The target is limonene-1,2-epoxide hydrolase from Actinomycetota, shown here as a chain that may be one domain of the protein.

Target sequence: MASASDNEQLVRDMLSAWERRDSRFILEHLTEDAVYHAVPLRPVIGKAALTPWVTSFEDVAPGRLEVRNQVAGGDVVMNERTDHITIEGTEVSLAICAVFEIEEGRIRAWREYFDLAGLRASLP

Starting binder, a 63-residue minibinder: KMSEEQRELKERILELIEKLSKSGNTGLAAFLQSFMDDDDMTEDELVIILIILLIAYDSSDSQ

Folding the sequences together gives this model.
Amino acid sequence: MASASDNEQLVRDMLSAWERRDSRFILEHLTEDAVYHAVPLRPVIGKAALTPWVTSFEDVAPGRLEVRNQVAGGDVVMNERTDHITIEGTEVSLAICAVFEIEEGRIRAWREYFDLAGLRASLP
Amino acid sequence: KMSEEQRELKERILELIEKLSKSGNTGLAAFLQSFMDDDDMTEDELVIILIILLIAYDSSDSQ
């Protein structure tokens, strides 16, 4: 029985794991049927489909994931982030609003909402 | 119907995937290639793939 406080900490730990490129922690805290959805795109369904993507980023410099606000209620956590990434030598700040649905200490759904048109326009 | 812009974007993406694979990041290259095998890719999806490749390329070069 995970509390909203436990769920908030899980999300913070997951973001920290991305910054550390700790793919093992990330994969251990996804459910087998986890869905990742960057909303302008189609979802990626299942941990099996996500595994090669997550492990591939071990060799890529992570961005800095700055959480601005985070709230939790029940099994849902939402945050507002600024992700600081480098694209072709240019540092870009990407504003993201994300929703996490959590099941028994693991993320079942991870949806991200962002302005793709704005991101495309900011590319060098 | 695939526009000329979409064809050019696809060609650039495939070129960058091959370059990424040759630089040693074969796992990410294979994963992104699997998306390119899908004929139903939207322009937004192609743009995201391009962005991921550009991030990965910069990381590879700076190591």
């Amino acid at each position: 029985m995970a509390s909203a406080s436990d769920n908030e900490q899980l999300v913070r730990d997951m973001l920290s794991a991305w910054e550390r490129r700790d793919s093992r922690f990330i994969l251990e805290h996804l459910t087998e049927d986890a869905v990742y959805h960057a909303v302008p795109l189609r979802p990626v369904i299942g941990k099996a489909a996500l595994t090669p993507w997550v492990t591939s980023f071990e060799d890529v410099a992570p961005g800095r994931l700055e959480v601005r606000n985070q709230v939790a209620g029940g099994d849902v956590v939402m945050n507002e982030r600024t992700d600081h990434i480098t694209i072709e030598g240019t540092e870009v700040s990407l504003a993201i609003c994300a929703v996490f649905e959590i099941e028994e200490g693991r993320i079942r759904a991870w949806r991200e909402y962002f302005d793709l048109a704005g991101l495309r326009a900011s590319l060098p | 119907k695939m526009s000329e812009e979409q064809r050019e974007l696809k060609e650039r993406i495939l070129e960058l995937i091959e370059k990424l694979s040759k630089s040693g990041n074969t796992g990410l290259a294979a994963f992104l290639q699997s998306f390119m095998d899908d004929d139903d890719m939207t322009e937004d999806e192609l743009v995201i793939i391009l962005i991921i490749l550009l991030i990965a390329y910069d990381s590879s070069d700076s190591q």

Every structure and every verdict on binding below was computed, and none was measured in an experiment.

## Variant 1: positions 12, 31, 35 and 58

p.Arg12Leu, p.Phe31Met, p.Phe35Tyr and p.Asp58Tyr on the binder: predicted binding flat vs. the template, meaning the best design so far, which here was the starting binder. The template stayed as it was. Arg12 sat in the first helix, Phe31 and Phe35 in the second, and Asp58 in the third. Neither the old nor the new side chains could be placed reliably against the target, so no contact explains the result.

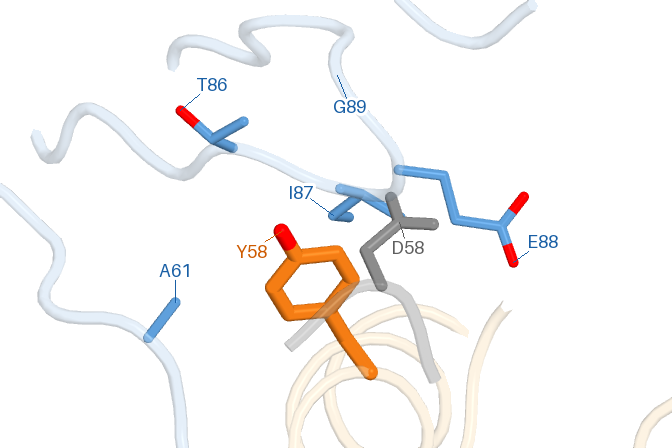
Close-up of p.Asp58Tyr, with the old side chain gray, the new one orange, and the target's Ala61, Thr86, Ile87, Glu88 and Gly89 blue. Each close-up shows one of several predicted models, with close polar atoms joined by dashes; the discussion ignores those that don't recur across predictions.

## Variant 2: positions 31, 48 and 55

The combined p.Phe31Tyr, p.Ile48Tyr and p.Ile55Val substitution was neutral with respect to predicted affinity for the target, and the starting binder remained the template. The template still had no reliable placement, but the variant did. Its Tyr31 lay against the target's Pro52 and Trp53, Tyr48 against Leu41, Trp53 and Phe114, and Val55 against Ile87. These are mostly greasy or aromatic surfaces, which suit such side chains, yet the contacts do not explain why the ranking failed to move.

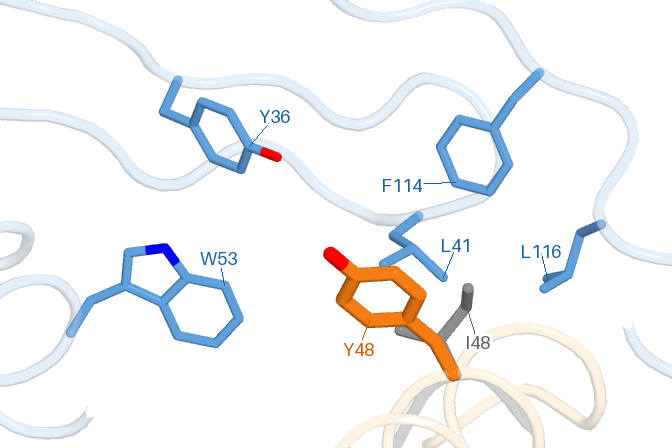
Close-up of p.Ile48Tyr with the target's Tyr36, Leu41, Trp53, Phe114 and Leu116.

## Variant 3: positions 27, 59 and 60

Binding verdict, p.Gly27Lys, p.Ser59Ala and p.Ser60Val in the binder: predicted to be improved. All three edits were carried forward into a new template. Position 27 is in the second helix, where Lys27 now rested on the target's Thr55 and Ser56. At the end of the third helix, Ala59 met Val60 and Ala61 of the target, while Val60 of the binder found no lasting partner. A small nonpolar alanine plausibly suits that nonpolar pair better than serine, but the gain belongs to the three edits jointly.

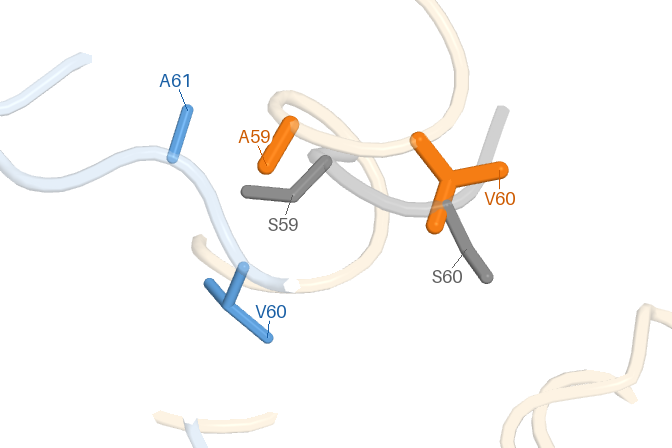
Close-up of p.Ser59Ala and p.Ser60Val with the target's Val60 and Ala61.

## Variant 4: positions 28, 31 and 43

With p.Leu28Met, p.Phe31Gln and p.Glu43Arg made together, the predicted call was that they did nothing to binding, so the template was kept. Met28 covered the target's Ser56 and Phe57 just as Leu28 had, and Gln31 kept the contacts of Phe31 with Pro52, Trp53 and Ser56. In the third helix, Glu43 had formed a salt bridge with the target's Arg120, whereas Arg43 placed a second positive charge near it. That swap would be expected to cost something, and the contacts do not show what made up for it.

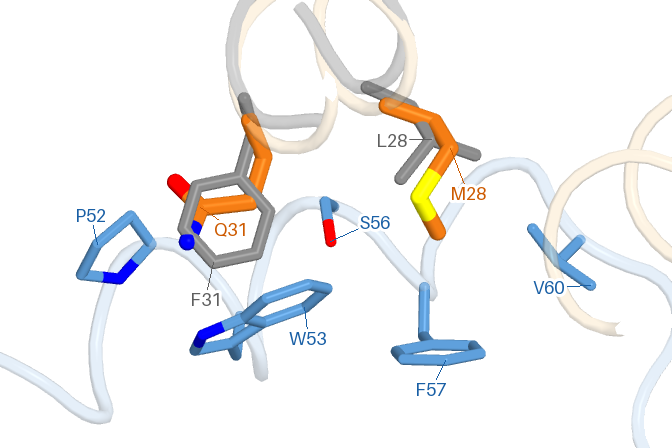
Close-up of p.Phe31Gln and p.Leu28Met with the target's Pro52, Trp53, Ser56, Phe57 and Val60.

## Variant 5: positions 27, 28 and 45

The variant carrying p.Lys27Met, p.Leu28Ser and p.Glu45Asp looked, by prediction, like a worse binder than the template, and it was dropped. In the template, Lys27 lay on the target's Thr55 and Ser56, and Leu28 on Ser56 and Phe57. Glu45 touched Leu41 and Arg42, with both a salt bridge to Arg42 and a hydrogen bond to its backbone. None of the replacements had a dependable placement. Aspartate keeps the charge but is shorter, and serine gives up nonpolar surface; either could have contributed, and the trial cannot separate them.

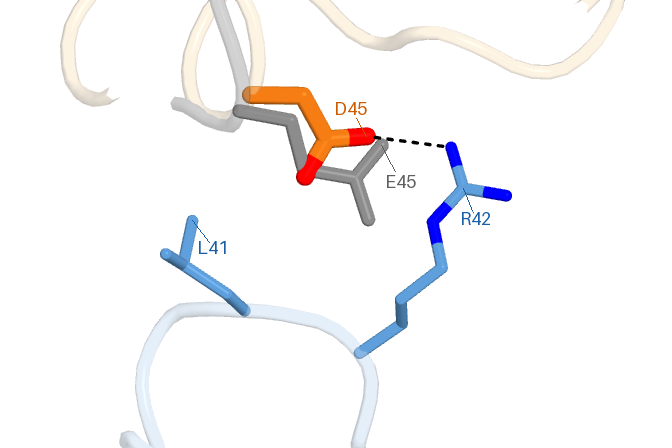
Close-up of p.Glu45Asp with the target's Leu41 and Arg42.

## Variant 6: positions 25, 28, 31 and 48

When p.Asn25Gly, p.Leu28Met, p.Phe31Tyr and p.Ile48Tyr were put into the binder, predicted affinity for the target rose. The four edits became part of the template. Met28 and Tyr31 held the same target residues as their predecessors. Tyr48 kept Leu41 and Phe114 but let go of Leu116. Gly25, in the loop before the second helix, still grazed Asp59. Nearby, the backbones of Thr26 and Lys27 gained hydrogen bonds to the target's Asp59. Those new bonds may account for part of the gain, though no single edit can be credited.

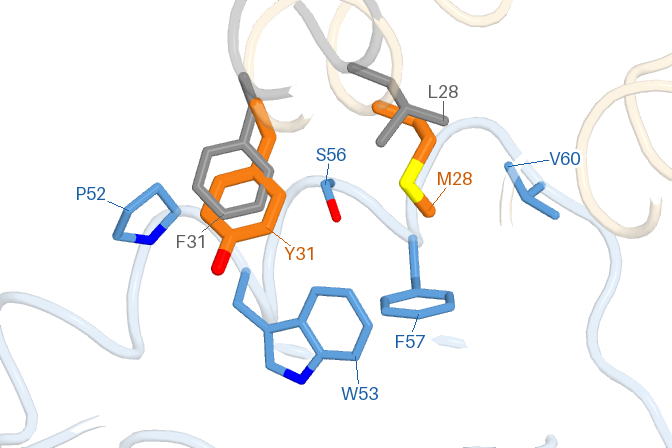
Close-up of p.Phe31Tyr and p.Leu28Met with the target's Pro52, Trp53, Ser56, Phe57 and Val60.

## Variant 7: positions 1, 5 and 55

p.Lys1Ser, p.Glu5Val and p.Ile55Asn on the binder: predicted binding up vs. the template, and all three edits were kept. Position 1 had no lasting contact before or after. In the first helix, Glu5 gave up a salt bridge with the target's Arg120, and Val5 only grazed that residue. In the third helix, Ile55 had rested on Ile85 and Ile87; Asn55 stayed on Ile85 and added a hydrogen bond to the backbone of Thr86. That polar bond, which isoleucine's side chain cannot make, is a likely contributor.

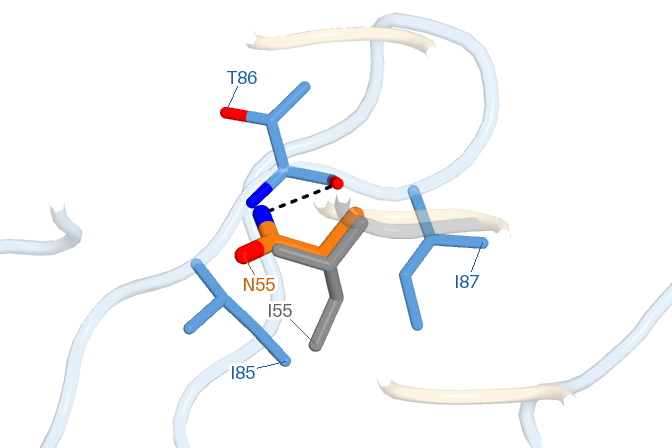
Close-up of p.Ile55Asn with the target's Ile85, Thr86 and Ile87.

## Variant 8: positions 23, 58 and 61

The combined p.Ser23Leu, p.Asp58Ser and p.Asp61Lys substitution enhanced predicted affinity for the target, and the template took up all three. Positions 23 and 61 had no lasting target contact in either form. Asp58, in the third helix, had touched Thr86, Ile87 and Glu88 and hydrogen-bonded to the backbone of Glu88 and Gly89. Ser58 bonded instead to the backbone of Thr86 and Glu88. Removing a negative charge beside the target's Glu88 may have helped. Asn55 also gained a hydrogen bond to the backbone of Pro62.

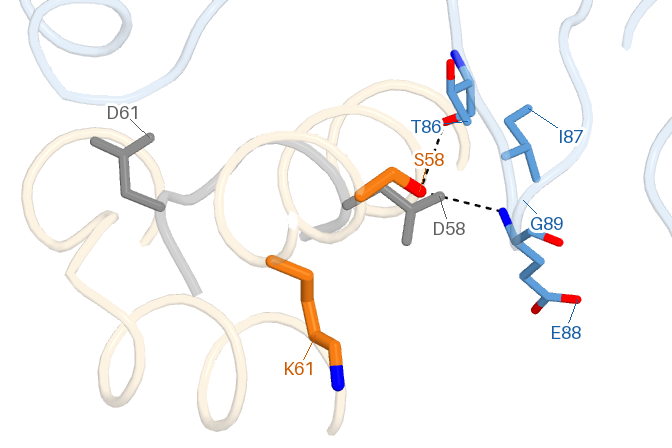
Close-up of p.Asp58Ser and p.Asp61Lys with the target's Thr86, Ile87, Glu88 and Gly89.

## Variant 9: positions 9, 20, 41 and 47

Binding verdict, p.Leu9Asp, p.Leu20Pro, p.Met41Gln and p.Val47Trp in the binder: predicted to be much worsened. The template did not change. Trp47 kept the contact of Val47 with the target's Arg120 and added Leu123, so lost contact at that position is not the explanation. Leu9 and Leu20, both in the first helix, had made only marginal contacts, and Asp9 and Pro20 made none. Proline tends to disrupt helices, which may have hurt the binder itself.

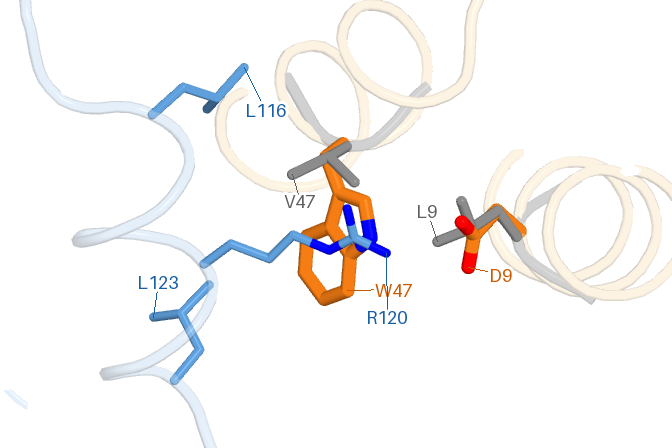
Close-up of p.Val47Trp and p.Leu9Asp with the target's Leu116, Arg120 and Leu123.

## Variant 10: positions 16, 20 and 38

With p.Leu16Thr, p.Leu20Ile and p.Asp38Asn made together, the predicted call was reduced binding, and the template stood. Asp38, in the loop between the second and third helices, had formed a salt bridge with the target's Arg42. Uncharged Asn38 could not, although the binder's Asp40 picked up a salt bridge with the same arginine. Position 16 never touched the target, and Ile20 lost the slight contact of Leu20 with Val60. The contacts alone do not settle which edit did the harm.

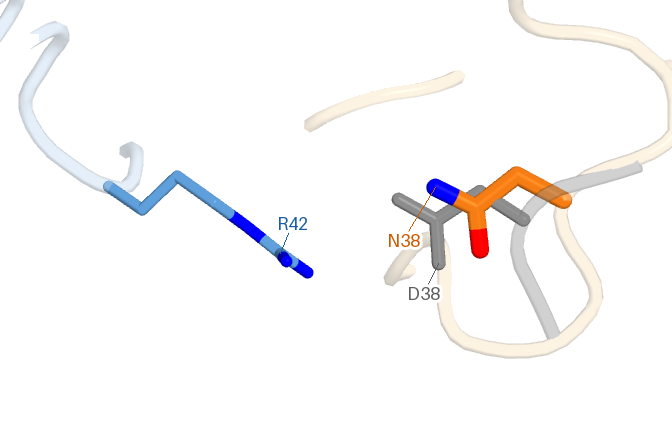
Close-up of p.Asp38Asn with the target's Arg42.

## Variant 11: positions 20, 35 and 38

The variant carrying p.Leu20Ile, p.Phe35Val and p.Asp38Asn looked, by prediction, like neither a better nor a worse binder than the template, which was retained. Asn38 again lost the salt bridge with the target's Arg42, and Ile20 again lost its faint touch on Val60. Position 35 had no lasting contact in either form. Two edits from the previous variant were therefore tolerated here, which casts suspicion on p.Leu16Thr there, unless p.Phe35Val offset a loss.

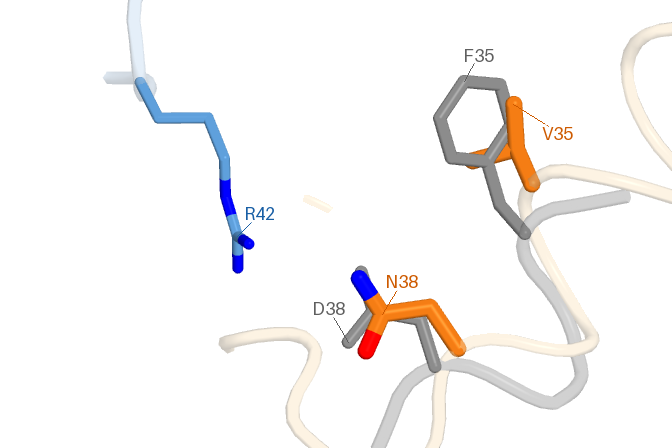
Close-up of p.Asp38Asn and p.Phe35Val with the target's Arg42.

## Variant 12: positions 54, 55, 56 and 63

When p.Leu54Tyr, p.Asn55Val, p.Ala56Ile and p.Gln63His were put into the binder, predicted affinity for the target fell sharply, so none was kept. Tyr54 held Ile87 and reached Glu88, Leu123 and Pro124 as well. Ile56 stayed on Val60, and His63 grazed Ala61. Val55 remained on Ile85 but lost both of Asn55's hydrogen bonds, to the backbone of Pro62 and Thr86. Losing those polar bonds is a plausible cause, though the other edits were never separated from it.

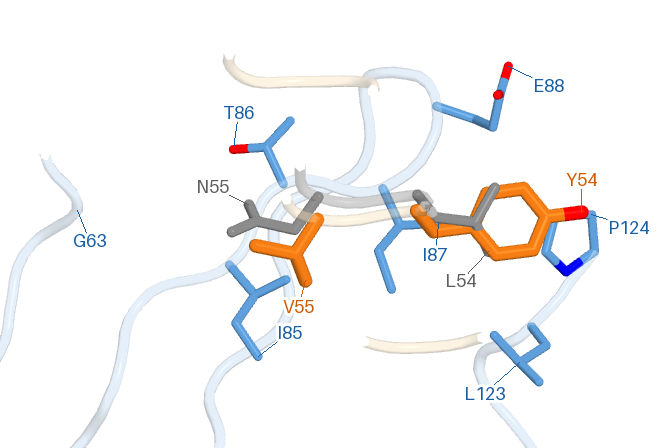
Close-up of p.Leu54Tyr and p.Asn55Val with the target's Gly63, Ile85, Thr86, Ile87, Glu88, Leu123 and Pro124.

## Variant 13: positions 28, 42 and 48

p.Met28Thr, p.Thr42Glu and p.Tyr48Ala on the binder: predicted binding far down vs. the template, which stayed in place. Met28 had covered the target's Ser56, Phe57 and Val60. Thr28 kept only Phe57 among these packing contacts, even as it gained hydrogen bonds to Asp59 and the backbone of Ser56. Ala48 touched Pro40 and Leu41 but lost Phe114. Two smaller side chains offering less nonpolar surface may explain the drop.

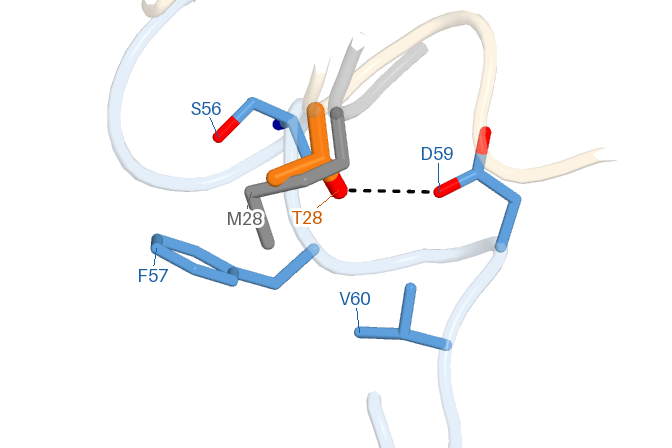
Close-up of p.Met28Thr with the target's Ser56, Phe57, Asp59 and Val60.

## Variant 14: positions 20, 27 and 47

The combined p.Leu20Arg, p.Lys27Gly and p.Val47Ser substitution strongly reduced predicted affinity for the target, and the template was unchanged. Lys27 had paired its charge with the target's Glu58, lain on Ser56 and Asp59, and hydrogen-bonded to Asp59 through its backbone. Gly27 kept only a light touch on Ser56 and Asp59. Ser47 still met Arg120 and gained a hydrogen bond to it. The missing lysine charge next to an acidic residue is a reasonable suspect.

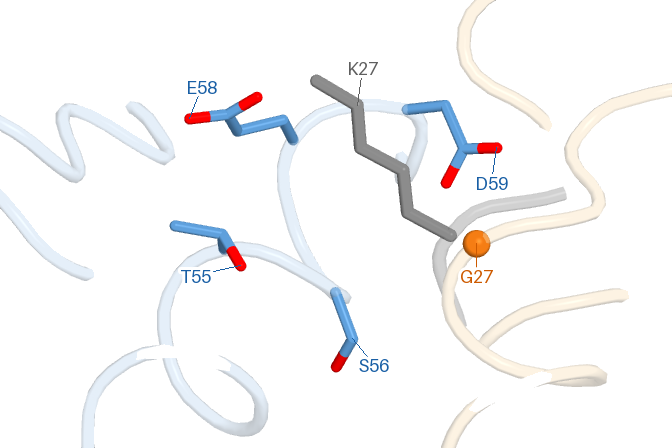
Close-up of p.Lys27Gly with the target's Thr55, Ser56, Glu58 and Asp59.

## Variant 15: positions 20, 42, 43 and 48

Binding verdict, p.Leu20Thr, p.Thr42Ile, p.Glu43Thr and p.Tyr48Trp in the binder: predicted to be worsened, and the template was kept. Trp48 held the same Leu41 and Phe114 as Tyr48. Thr43 only brushed the target's Arg120, losing the salt bridge of Glu43. That loss may have contributed, but it cannot be the whole account, since Arg43 had lacked the bridge in an earlier variant without a predicted penalty.

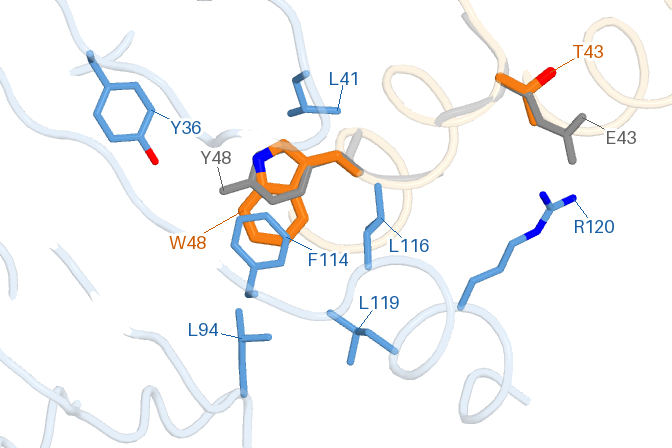
Close-up of p.Tyr48Trp and p.Glu43Thr with the target's Tyr36, Leu41, Leu94, Phe114, Leu116, Leu119 and Arg120.

## Variant 16: positions 28, 45 and 58

With p.Met28Asp, p.Glu45Trp and p.Ser58Leu made together, the predicted call was strongly reduced binding, and the edits were discarded. The template had Met28 on Ser56, Phe57 and Val60, Glu45 paired with Arg42, and Ser58 hydrogen-bonded to the backbone of Thr86 and Glu88. None of the new side chains could be placed with confidence. Each edit reversed the polarity of its site, a likely but undivided cause.

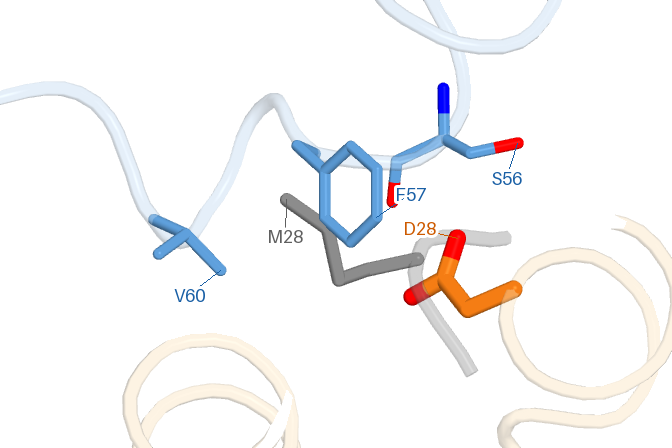
Close-up of p.Met28Asp with the target's Ser56, Phe57 and Val60.

## The best design and what this target wants

The best design was the template completed by variant 8, predicted to bind far better than the starting binder.

Final binder sequence: SMSEVQRELKERILELIEKLSKLGGTKMAAYLQSFMDDDDMTEDELVYILIILLNAYSAVKSQ

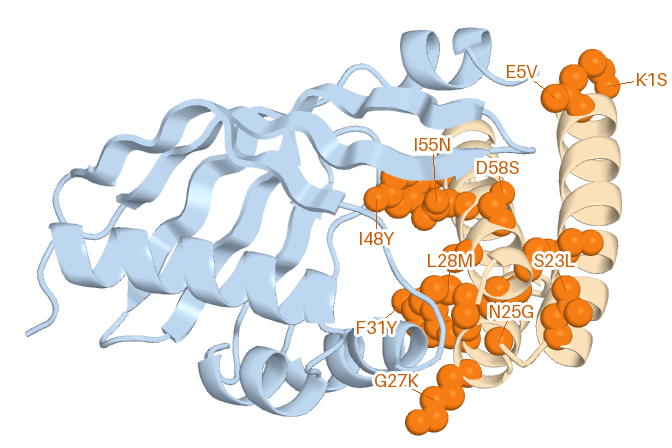
The whole final complex, with the target pale blue, the binder pale orange, and the side chains that differ from the start as orange spheres.

The predictions favor a binder whose second and third helices carry most of the interface. Position 28 wants a nonpolar side chain, leucine or methionine, over the target's Ser56 and Phe57; serine, threonine and aspartate all appeared in losing groups. Position 27 favors lysine near Glu58 and Asp59. At position 48, a large side chain reaches Leu41 and Phe114, while alanine loses the latter. Position 31 is more forgiving, as phenylalanine, tyrosine and glutamine made the same contacts.

Glutamate at position 45 suits the target's Arg42, and neither aspartate nor tryptophan kept its contacts. Asparagine at 55 and serine at 58 serve the exposed backbone around Thr86, where greasy replacements came with large predicted losses. The acids at 38 and 43 form salt bridges, but each was replaced once without predicted cost, so they look helpful rather than essential.

What to avoid, on this evidence, is polar or charged residues at 28, greasy ones at 55 and 58, and proline within the first helix. Each warning stays tentative, because those edits were always tested in company.